The target is a ribosomal subunit interface protein from Armatimonas, possibly just one domain of it. The site is mostly helical, with one stretch running from D14 to Q30 would be incomplete without its sequence.

Target sequence: MNIQVQGRHLVVSDVLRQHAELVLQRLGRQFPAIRHGHITLTLGRQEHQVDIRVWAEGLDLRSEAHGEDLYAALSRAAGKLERRLQKGNDRNYRFGNHHGQHATLRCPDQRPLARLRPET

Starting nanobody (VHH): QVQLQESGGGLVQPGGSLRLSCAASGSLEDFNLLGWYRQAPGKQREQVATILWDDKQDYADSVKGRFTISRDNAKNTVYLQMNSLKPEDTAVYYCNAFRLHYGLSVDLSWGQGTQVTVSS

This is the structural model for those sequences.
């Protein structure tokens, strides 16, 4: 997965860039269909903001979070994406009758043709 | 959160050697990144050497061939062997441990730092 880290109102240090990349790389290991990720770290007066955008074929997901600590905001933003992606996989495993597609990322634009989406 | 304590810093002549140690209060086996960073007066903290979860090592260009990072999991310790020291290596050296928990929660630890001074 290709990862870009951008700062707004801060210079992104080597340390911060490395840590931010590791968070998104963990997400990419869980969801291999993700090809690209972009992290924006924004310093604010009282709290900071982290925006994360990820792309796969036919998939464009975004999250944002705030916090007084950039790492807490980063964890929250990444956790939102993980939960959304995991819900897609959980629904597939729960209602998918154990088809081989359980090993792949399941998003609306990437669902197998023969599969019906069950009610949650 | 693991606690980190650096030791082994000091004053050394150019061309000399030092070995830094970073003792952890707990196991380091689950960490995504273990590393050494340094900060000279008036500069940002910069990477020196890191060990990733898959044992890949990465070094700053300025220290390649001179510095070696290693770890001893049985002793919960990370080492930095510094050879052929130069005045430009003068800095406070920090140990870092970075781990992602369930839900992508960040567990970040820094040591207090150890001073390395290379004086001609």
């Amino acid at each position: 997965m290709n990862i870009q880290v951008q700062g707004r109102h801060l210079v992104v240090s080597d340390v911060l860039r490395q840590h931010a990349e590791l968070v998104l790389q963990r997400l990419g290991r869980q969801f291999p269909a993700i090809r690209h990720g972009h992290i924006t770290l924004t310093l604010g007066r009282q709290e900071h903001q982290v925006d994360i955008r990820v792309w796969a074929e036919g998939l464009d997901l975004r999250s944002e979070a705030h916090g007084e600590d950039l790492y807490a905001a980063l964890s929250r933003a990444a956790g939102k994406l993980e939960r959304r992606l995991q819900k897609g996989n959980d629904r597939n495993y729960r209602f998918g009758n154990h088809h081989g597609q359980h090993a792949t990322l399941r998003c609306p634009d990437q669902r197998p043709l023969a599969r019906l989406r069950p009610e949650t | 959160q693991v606690q980190l304590q650096e030791s082994g810093g000091g004053l050394v002549q150019p061309g000399g050697s030092l070995r830094l140690s970073c003792a952890a209060s707990g196991s380091l086996e689950d960490f995504n990144l273990l590393g050494w960073y340094r900060q000279a007066p008036g500069k940002q903290r910069e990477q020196v050497a890191t060990i990733l979860w898959d044992d890949k090592q990465d070094y700053a260009d300025s220290v390649k061939g001179r510095f070696t990072i290693s770890r001893d999991n049985a002793k919960n310790t990370v080492y930095l062997q510094m050879n052929s020291l130069k005045p430009e290596d003068t800095a406070v050296y920090y140990c870092n441990a970075f781990r992602l928990h369930y839900g992508l929660s960040v567990d970040l630890s820094w040591g207090q730092g150890t001073q390395v001074t290379v004086s001609s």

Numbering is sequential along each chain, not by an antibody scheme. All structures and binding effects here are computed, and none is measured.

The starting binder lays CDR3 across the target's two helical stretches, around H19 to R26 and Y71 to E82, while its framework meets target V15 and Q18. Each mutant is compared with the reference, the best design so far, which is initially the starting nanobody. Mutations always name binder residues.

## Mutant 1: L100F

L100, in CDR3, packs on target V23 and R26 and makes a backbone hydrogen bond to R26. Phenylalanine here is expected to hurt badly. No reliable pose emerges; a rigid ring may not fit where leucine does.

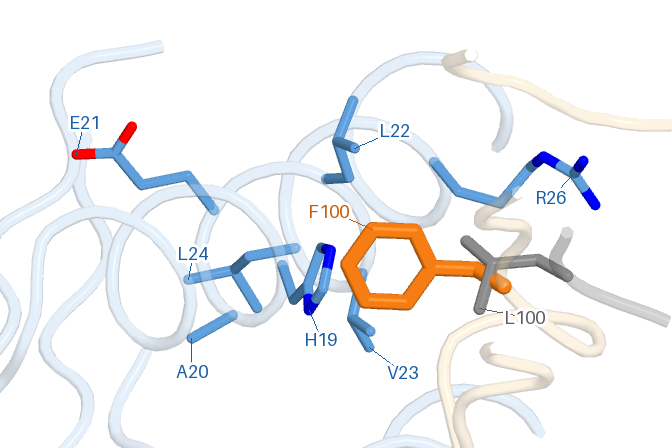
L100F overlaid on the reference pose near target V23 and R26, with the old side chain gray, the new one orange and target residues blue. Here and below, any dashes link polar atoms that lie close in one sampled model; only those that persist from model to model count as bonds in the text.

## Mutant 2: V106T

V106, in CDR3, rests against target Y71, and its backbone bonds to S75. The mutation is expected to hurt, and the pose becomes uncertain. Threonine keeps valine's shape but swaps a methyl for a hydroxyl, suggesting that this spot prefers a nonpolar group.

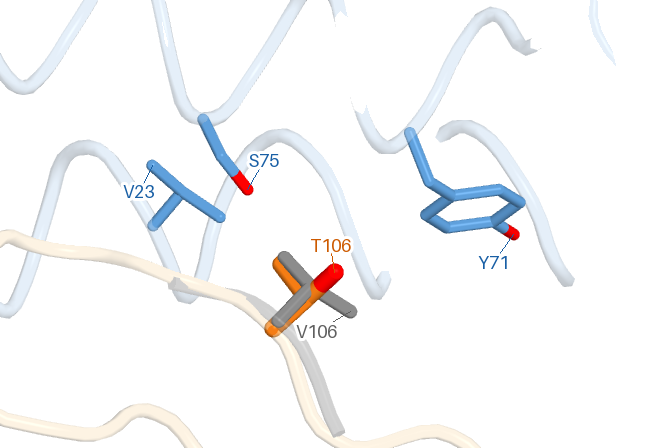
V106T near target V23, Y71 and S75.

## Mutant 3: W53D, F98T, L100Q

W53 in CDR2 lies against target R29, F98 in CDR3 covers H19 and L22, and L100 meets V23 and R26. Together the mutations are expected to hurt greatly. No dependable pose remains, plausibly because so much hydrophobic surface turns polar at once.

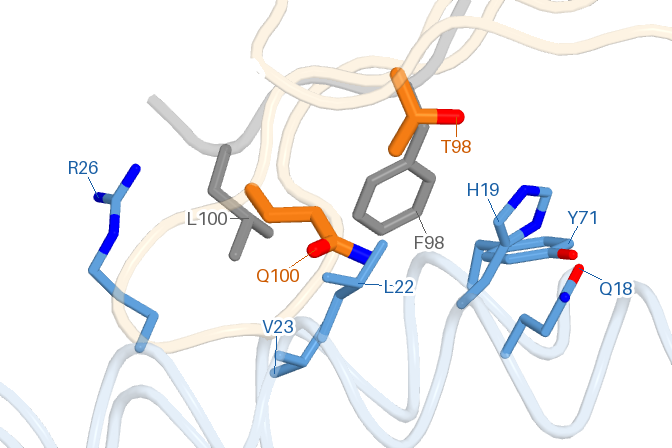
L100Q and F98T on the reference pose, near target H19, L22, V23 and R26.

## Mutant 4: L33Q, G103T, L104V

L33 in CDR1 contacts target L22. In CDR3, G103 grazes target S75, G79 and E82, while L104 packs on R26, A78 and E82 and bonds to S75 through its backbone. This set is expected to hurt severely, leaving the placement unresolved. Lost packing or a stiffer loop could be responsible.

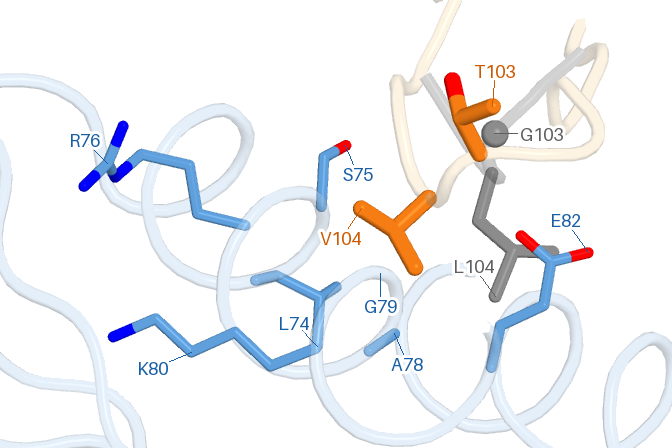
L104V and G103T on the reference pose, near target S75, A78, G79 and E82.

## Mutant 5: N32G, L33F, H101Y

N32 in CDR1 brushes target R26 and R29, L33 sits on L22, and H101 in CDR3 just reaches R26. The combination is expected to hurt a great deal. Without a trustworthy pose, the cause is unclear.

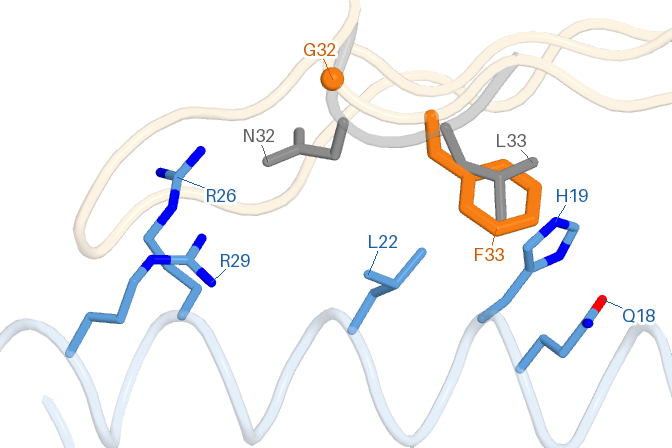
L33F and N32G on the reference pose, near target L22, R26 and R29.

## Mutant 6: L52S, L104I, L108V

L52 in CDR2 has no lasting target contact, L104 meets R26, A78 and E82, and L108 in CDR3 leans on Y71. These mutations are expected to hurt heavily, and no clear pose results. Branching next to the backbone may suit the CDR3 positions poorly, though neither is isolated here.

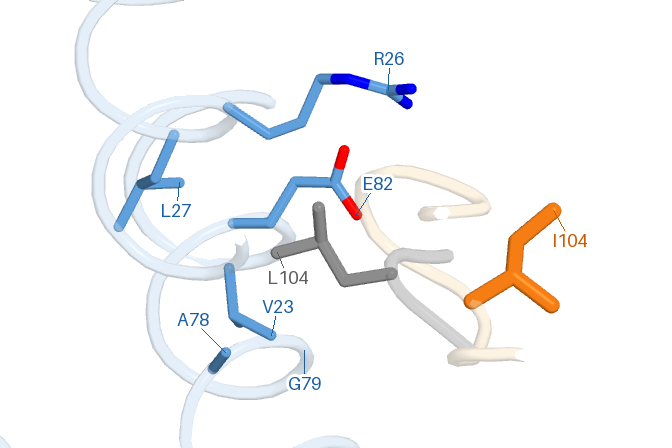
L104I on the reference pose, near target V23, R26, L27 and A78.

## Mutant 7: L104I

Now only L104, against target R26, A78 and E82, changes. Isoleucine is expected to hurt, with the pose again in doubt. Since it is leucine's isomer, shape probably matters here beyond hydrophobicity.

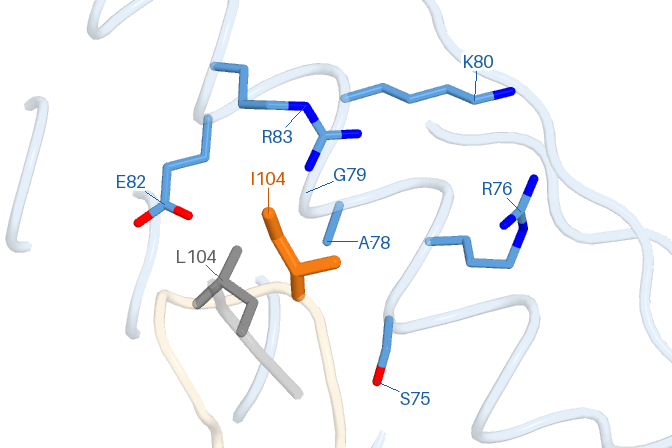
L104I on the reference pose, near target S75, A78, G79 and E82.

## Mutant 8: N32L, L33F, L104A

N32 skims target R26 and R29, L33 touches L22, and L104 spans R26, A78 and E82. The trio is expected to hurt. No convincing pose is found; alanine may leave a gap between the helices, but the CDR1 mutations could also contribute.

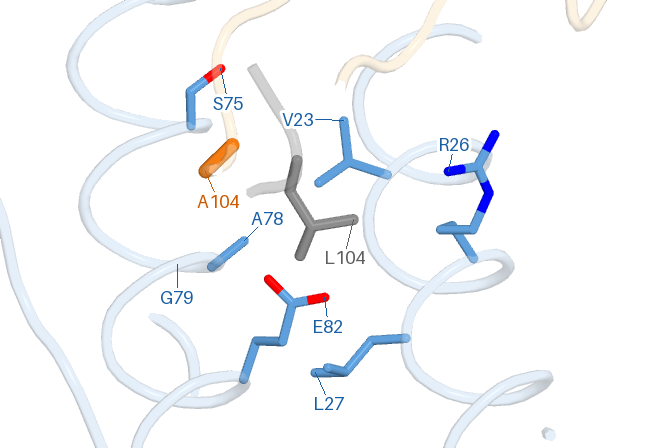
L104A on the reference pose, near target R26, A78 and E82.

## Mutant 9: N32K, L52Y, S105L

N32 lightly touches target R26 and R29, L52 has no stable partner, and S105 in CDR3 grazes S75. This mutant is expected to hurt substantially, and its pose is unreliable. A lysine beside the target's arginines could be repelled, although that is not tested alone.

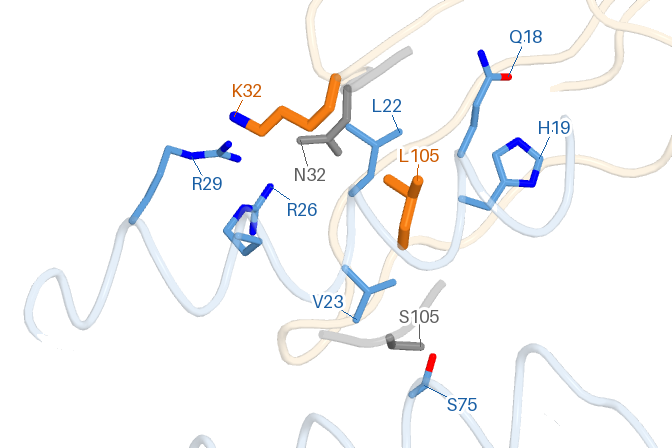
S105L and N32K on the reference pose, near target R26, R29 and S75.

## Mutant 10: F98I

F98 packs on target H19 and L22. Isoleucine is expected to hurt sharply, with no settled pose. In this reference, the ring may supply packing that the rest of the interface cannot spare.

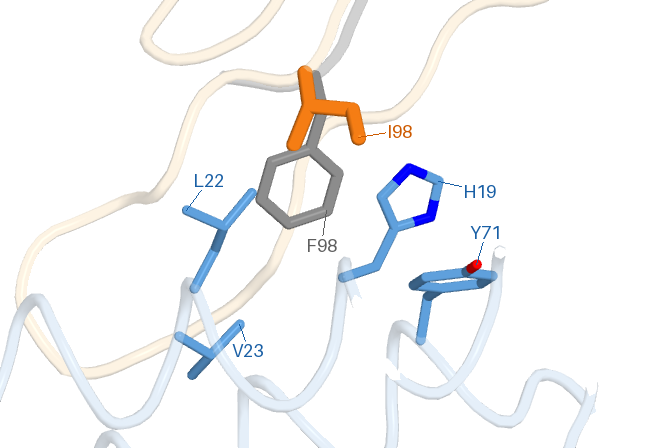
F98I on the reference pose, near target H19, L22, V23 and Y71.

## Mutant 11: F98W

The same F98, over target H19 and L22, becomes a larger aromatic. This too is expected to hurt badly. The pose is indeterminate, perhaps because the indole crowds the helix.

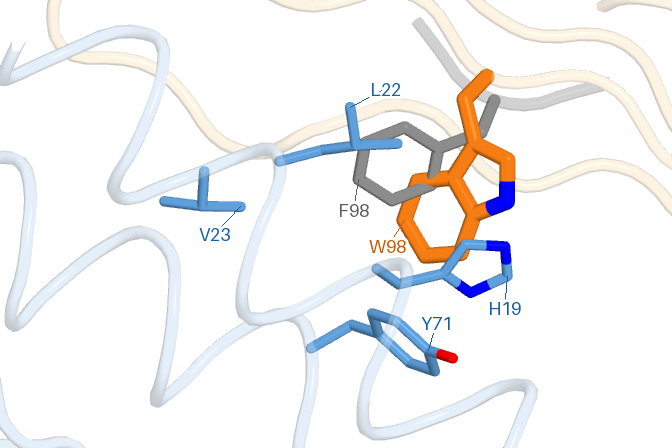
F98W on the reference pose, near target H19, L22, V23 and Y71.

## Mutant 12: L104W

L104 contacts target R26, A78 and E82, with its backbone bonded to S75. Tryptophan is expected to help greatly, and this mutant becomes the reference.

The pose shifts. W104 keeps those contacts, adds packing on target V23, L27, S75 and G79, and hydrogen bonds to E82. Binder Q47 gains a backbone hydrogen bond to target D14 and packing on Q18, and binder H101 gains a backbone bond to R26. The target's small A78 and G79 probably leave room for a broad ring that bridges both helices while offering its NH to E82.

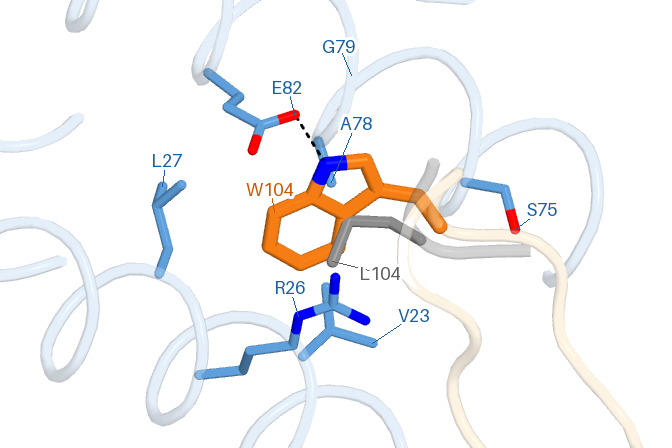
L104W, with the old binder overlaid on the new pose, among target V23, R26, L27, A78, G79 and E82.

## Mutant 13: L52Y, D54N, V106F

In CDR2, L52 now skims target L22 and D54 has no lasting contact; V106 rests on Y71. The set is expected to help and is carried forward.

Y52 packs on target L22, F106 reaches V23, Y71, L74 and S75, and N54 stays unengaged. On target Q18, binder L33 gains packing while Q47 loses it. Fuller coverage of nonpolar surface is a likely explanation, though no single mutation can be credited.

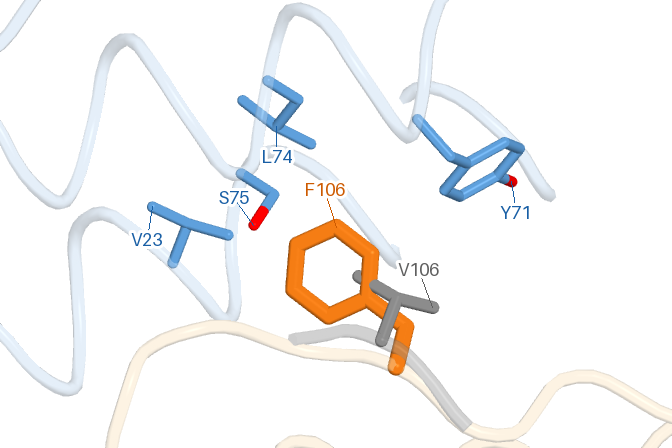
V106F among target V23, Y71, L74 and S75.

## Mutant 14: L108G

L108 leans on target Y71. Removing its side chain is expected to help, giving a new reference.

G108 has no persistent contact, and the pose moves. Binder Y37 gains packing on target D14, T50 a hydrogen bond to Q18, and F98 packing on V15. Binder Q44, Y52 and N96 lose their contacts with target V11, L22 and H19, respectively. Glycine may let the loop settle differently, but the contacts alone do not explain the gain.

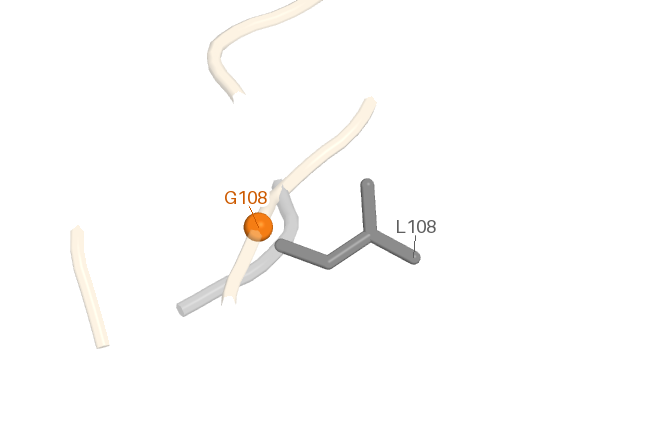
L108G, with the old binder overlaid on the new pose and no target residue close enough to draw.

## Mutant 15: K56N, D58Y, F98I

K56 and D58 in CDR2 hold no steady target contacts, while F98 covers V15 and H19. These mutations are expected to hurt. The pose shifts, I98 retains only target H19, and binder F106 leaves Y71. Thinner packing may be the cause, though the still unengaged N56 and Y58 could act indirectly.

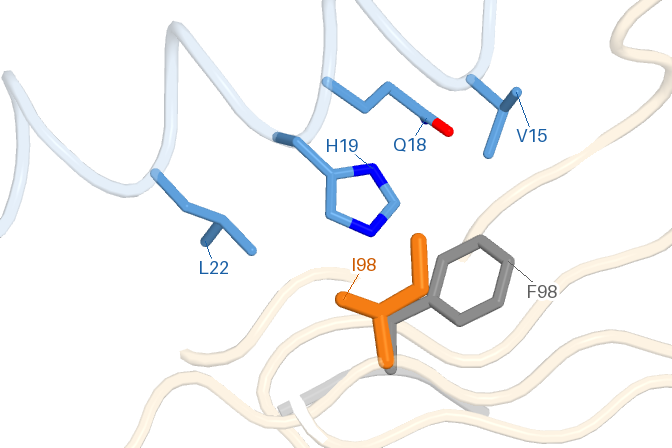
F98I near target V15, Q18, H19 and L22.

## Mutant 16: W53S, F98I, D107S

W53 lies on target R29, F98 on V15 and H19, and D107 in CDR3 has no stable partner. The combination is expected to help, and it becomes the reference.

In a shifted pose, I98 packs on target H19 and L22, and neither serine engages the target. Binder Y37 loses its packing on target D14, and T50 its bond to Q18. The contacts offer no clear reason for the gain. Given mutants 10 and 15, isoleucine's acceptability seems to depend on the accompanying mutations.

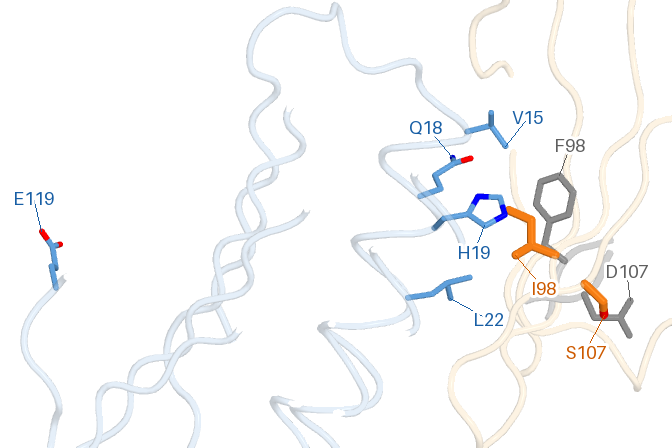
F98I and D107S, with target V15, Q18, H19, L22 and E119.

## Mutant 17: L100F, Y102L, S105N

L100 packs on target L22, V23 and R26 and bonds to R26 through its backbone. Y102, also in CDR3, lies against target R26, and S105 brushes S75. This mutant is expected to hurt severely.

The binder adopts a different pose. F100 keeps only the packing on target R26, L102 disengages, and N105 hydrogen bonds to S75. That new bond apparently cannot offset the weakened hold around R26, consistent with mutant 1.

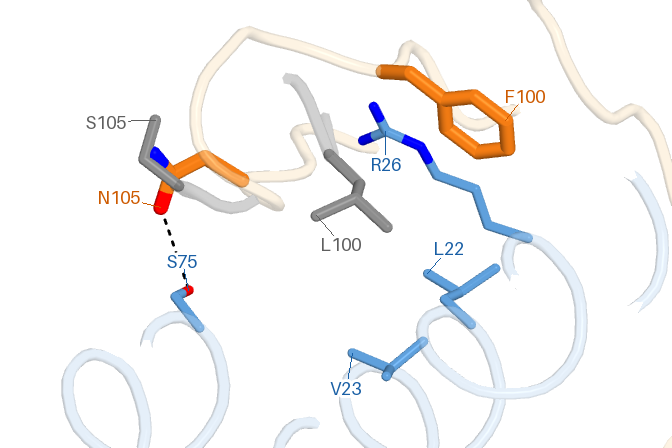
L100F and S105N near target L22, V23, R26 and S75.

## Mutant 18: W104T

W104 bridges the target helices, from V23, R26 and L27 to S75, A78, G79 and E82. Threonine is expected to hurt greatly. No credible pose survives, probably because a short side chain cannot span that space.

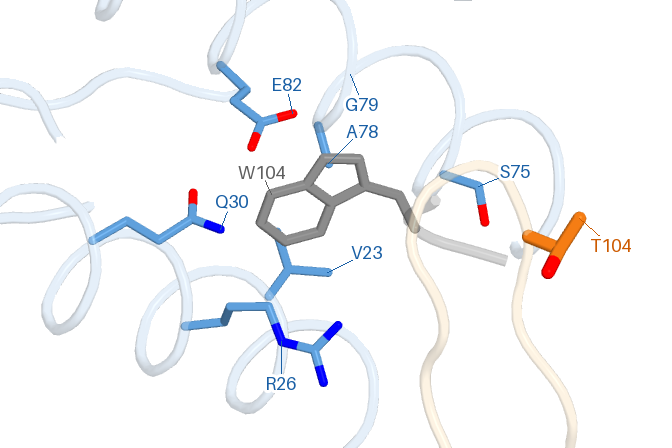
W104T on the reference pose, near target V23, R26, A78, G79 and E82.

## What the predictions favor

The best design is mutant 16, carrying L52Y, W53S, D54N, F98I, L104W, V106F, D107S and L108G. It is predicted to bind far better than the start, with a confidently modelled interface.

Final sequence: QVQLQESGGGLVQPGGSLRLSCAASGSLEDFNLLGWYRQAPGKQREQVATIYSNDKQDYADSVKGRFTISRDNAKNTVYLQMNSLKPEDTAVYYCNAIRLHYGWSFSGSWGQGTQVTVSS

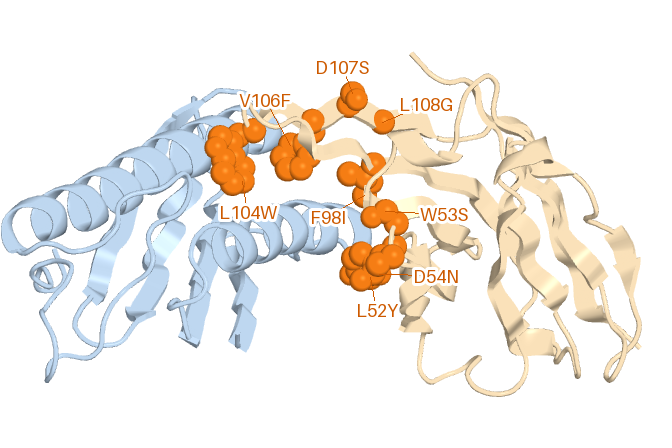
The final complex, with the target pale blue, the binder pale orange and side chains that differ from the start as orange spheres.

The predictions favor a CDR3 that sets hydrophobic side chains between the target helices. The clearest preference is tryptophan at binder 104, lying over target A78 and G79 and hydrogen bonding to E82. Binder 100 favors leucine against target L22, V23 and R26, with binder H101 and Y102 also holding R26. Binder 106 suits a nonpolar group, finally phenylalanine on target H19, V23 and L74. Binder 98 takes phenylalanine or, in some backgrounds, isoleucine, and 108 does better with glycine than leucine in the background tested.

Around this core, binder N32 and L33 meet target L22 and Q18, while framework Y37, Q47 and W110 cover target D14, V15 and Q18. The predictions argue against small or beta-branched residues at binder 104, phenylalanine at 100, tryptophan at 98 and polar threonine at 106.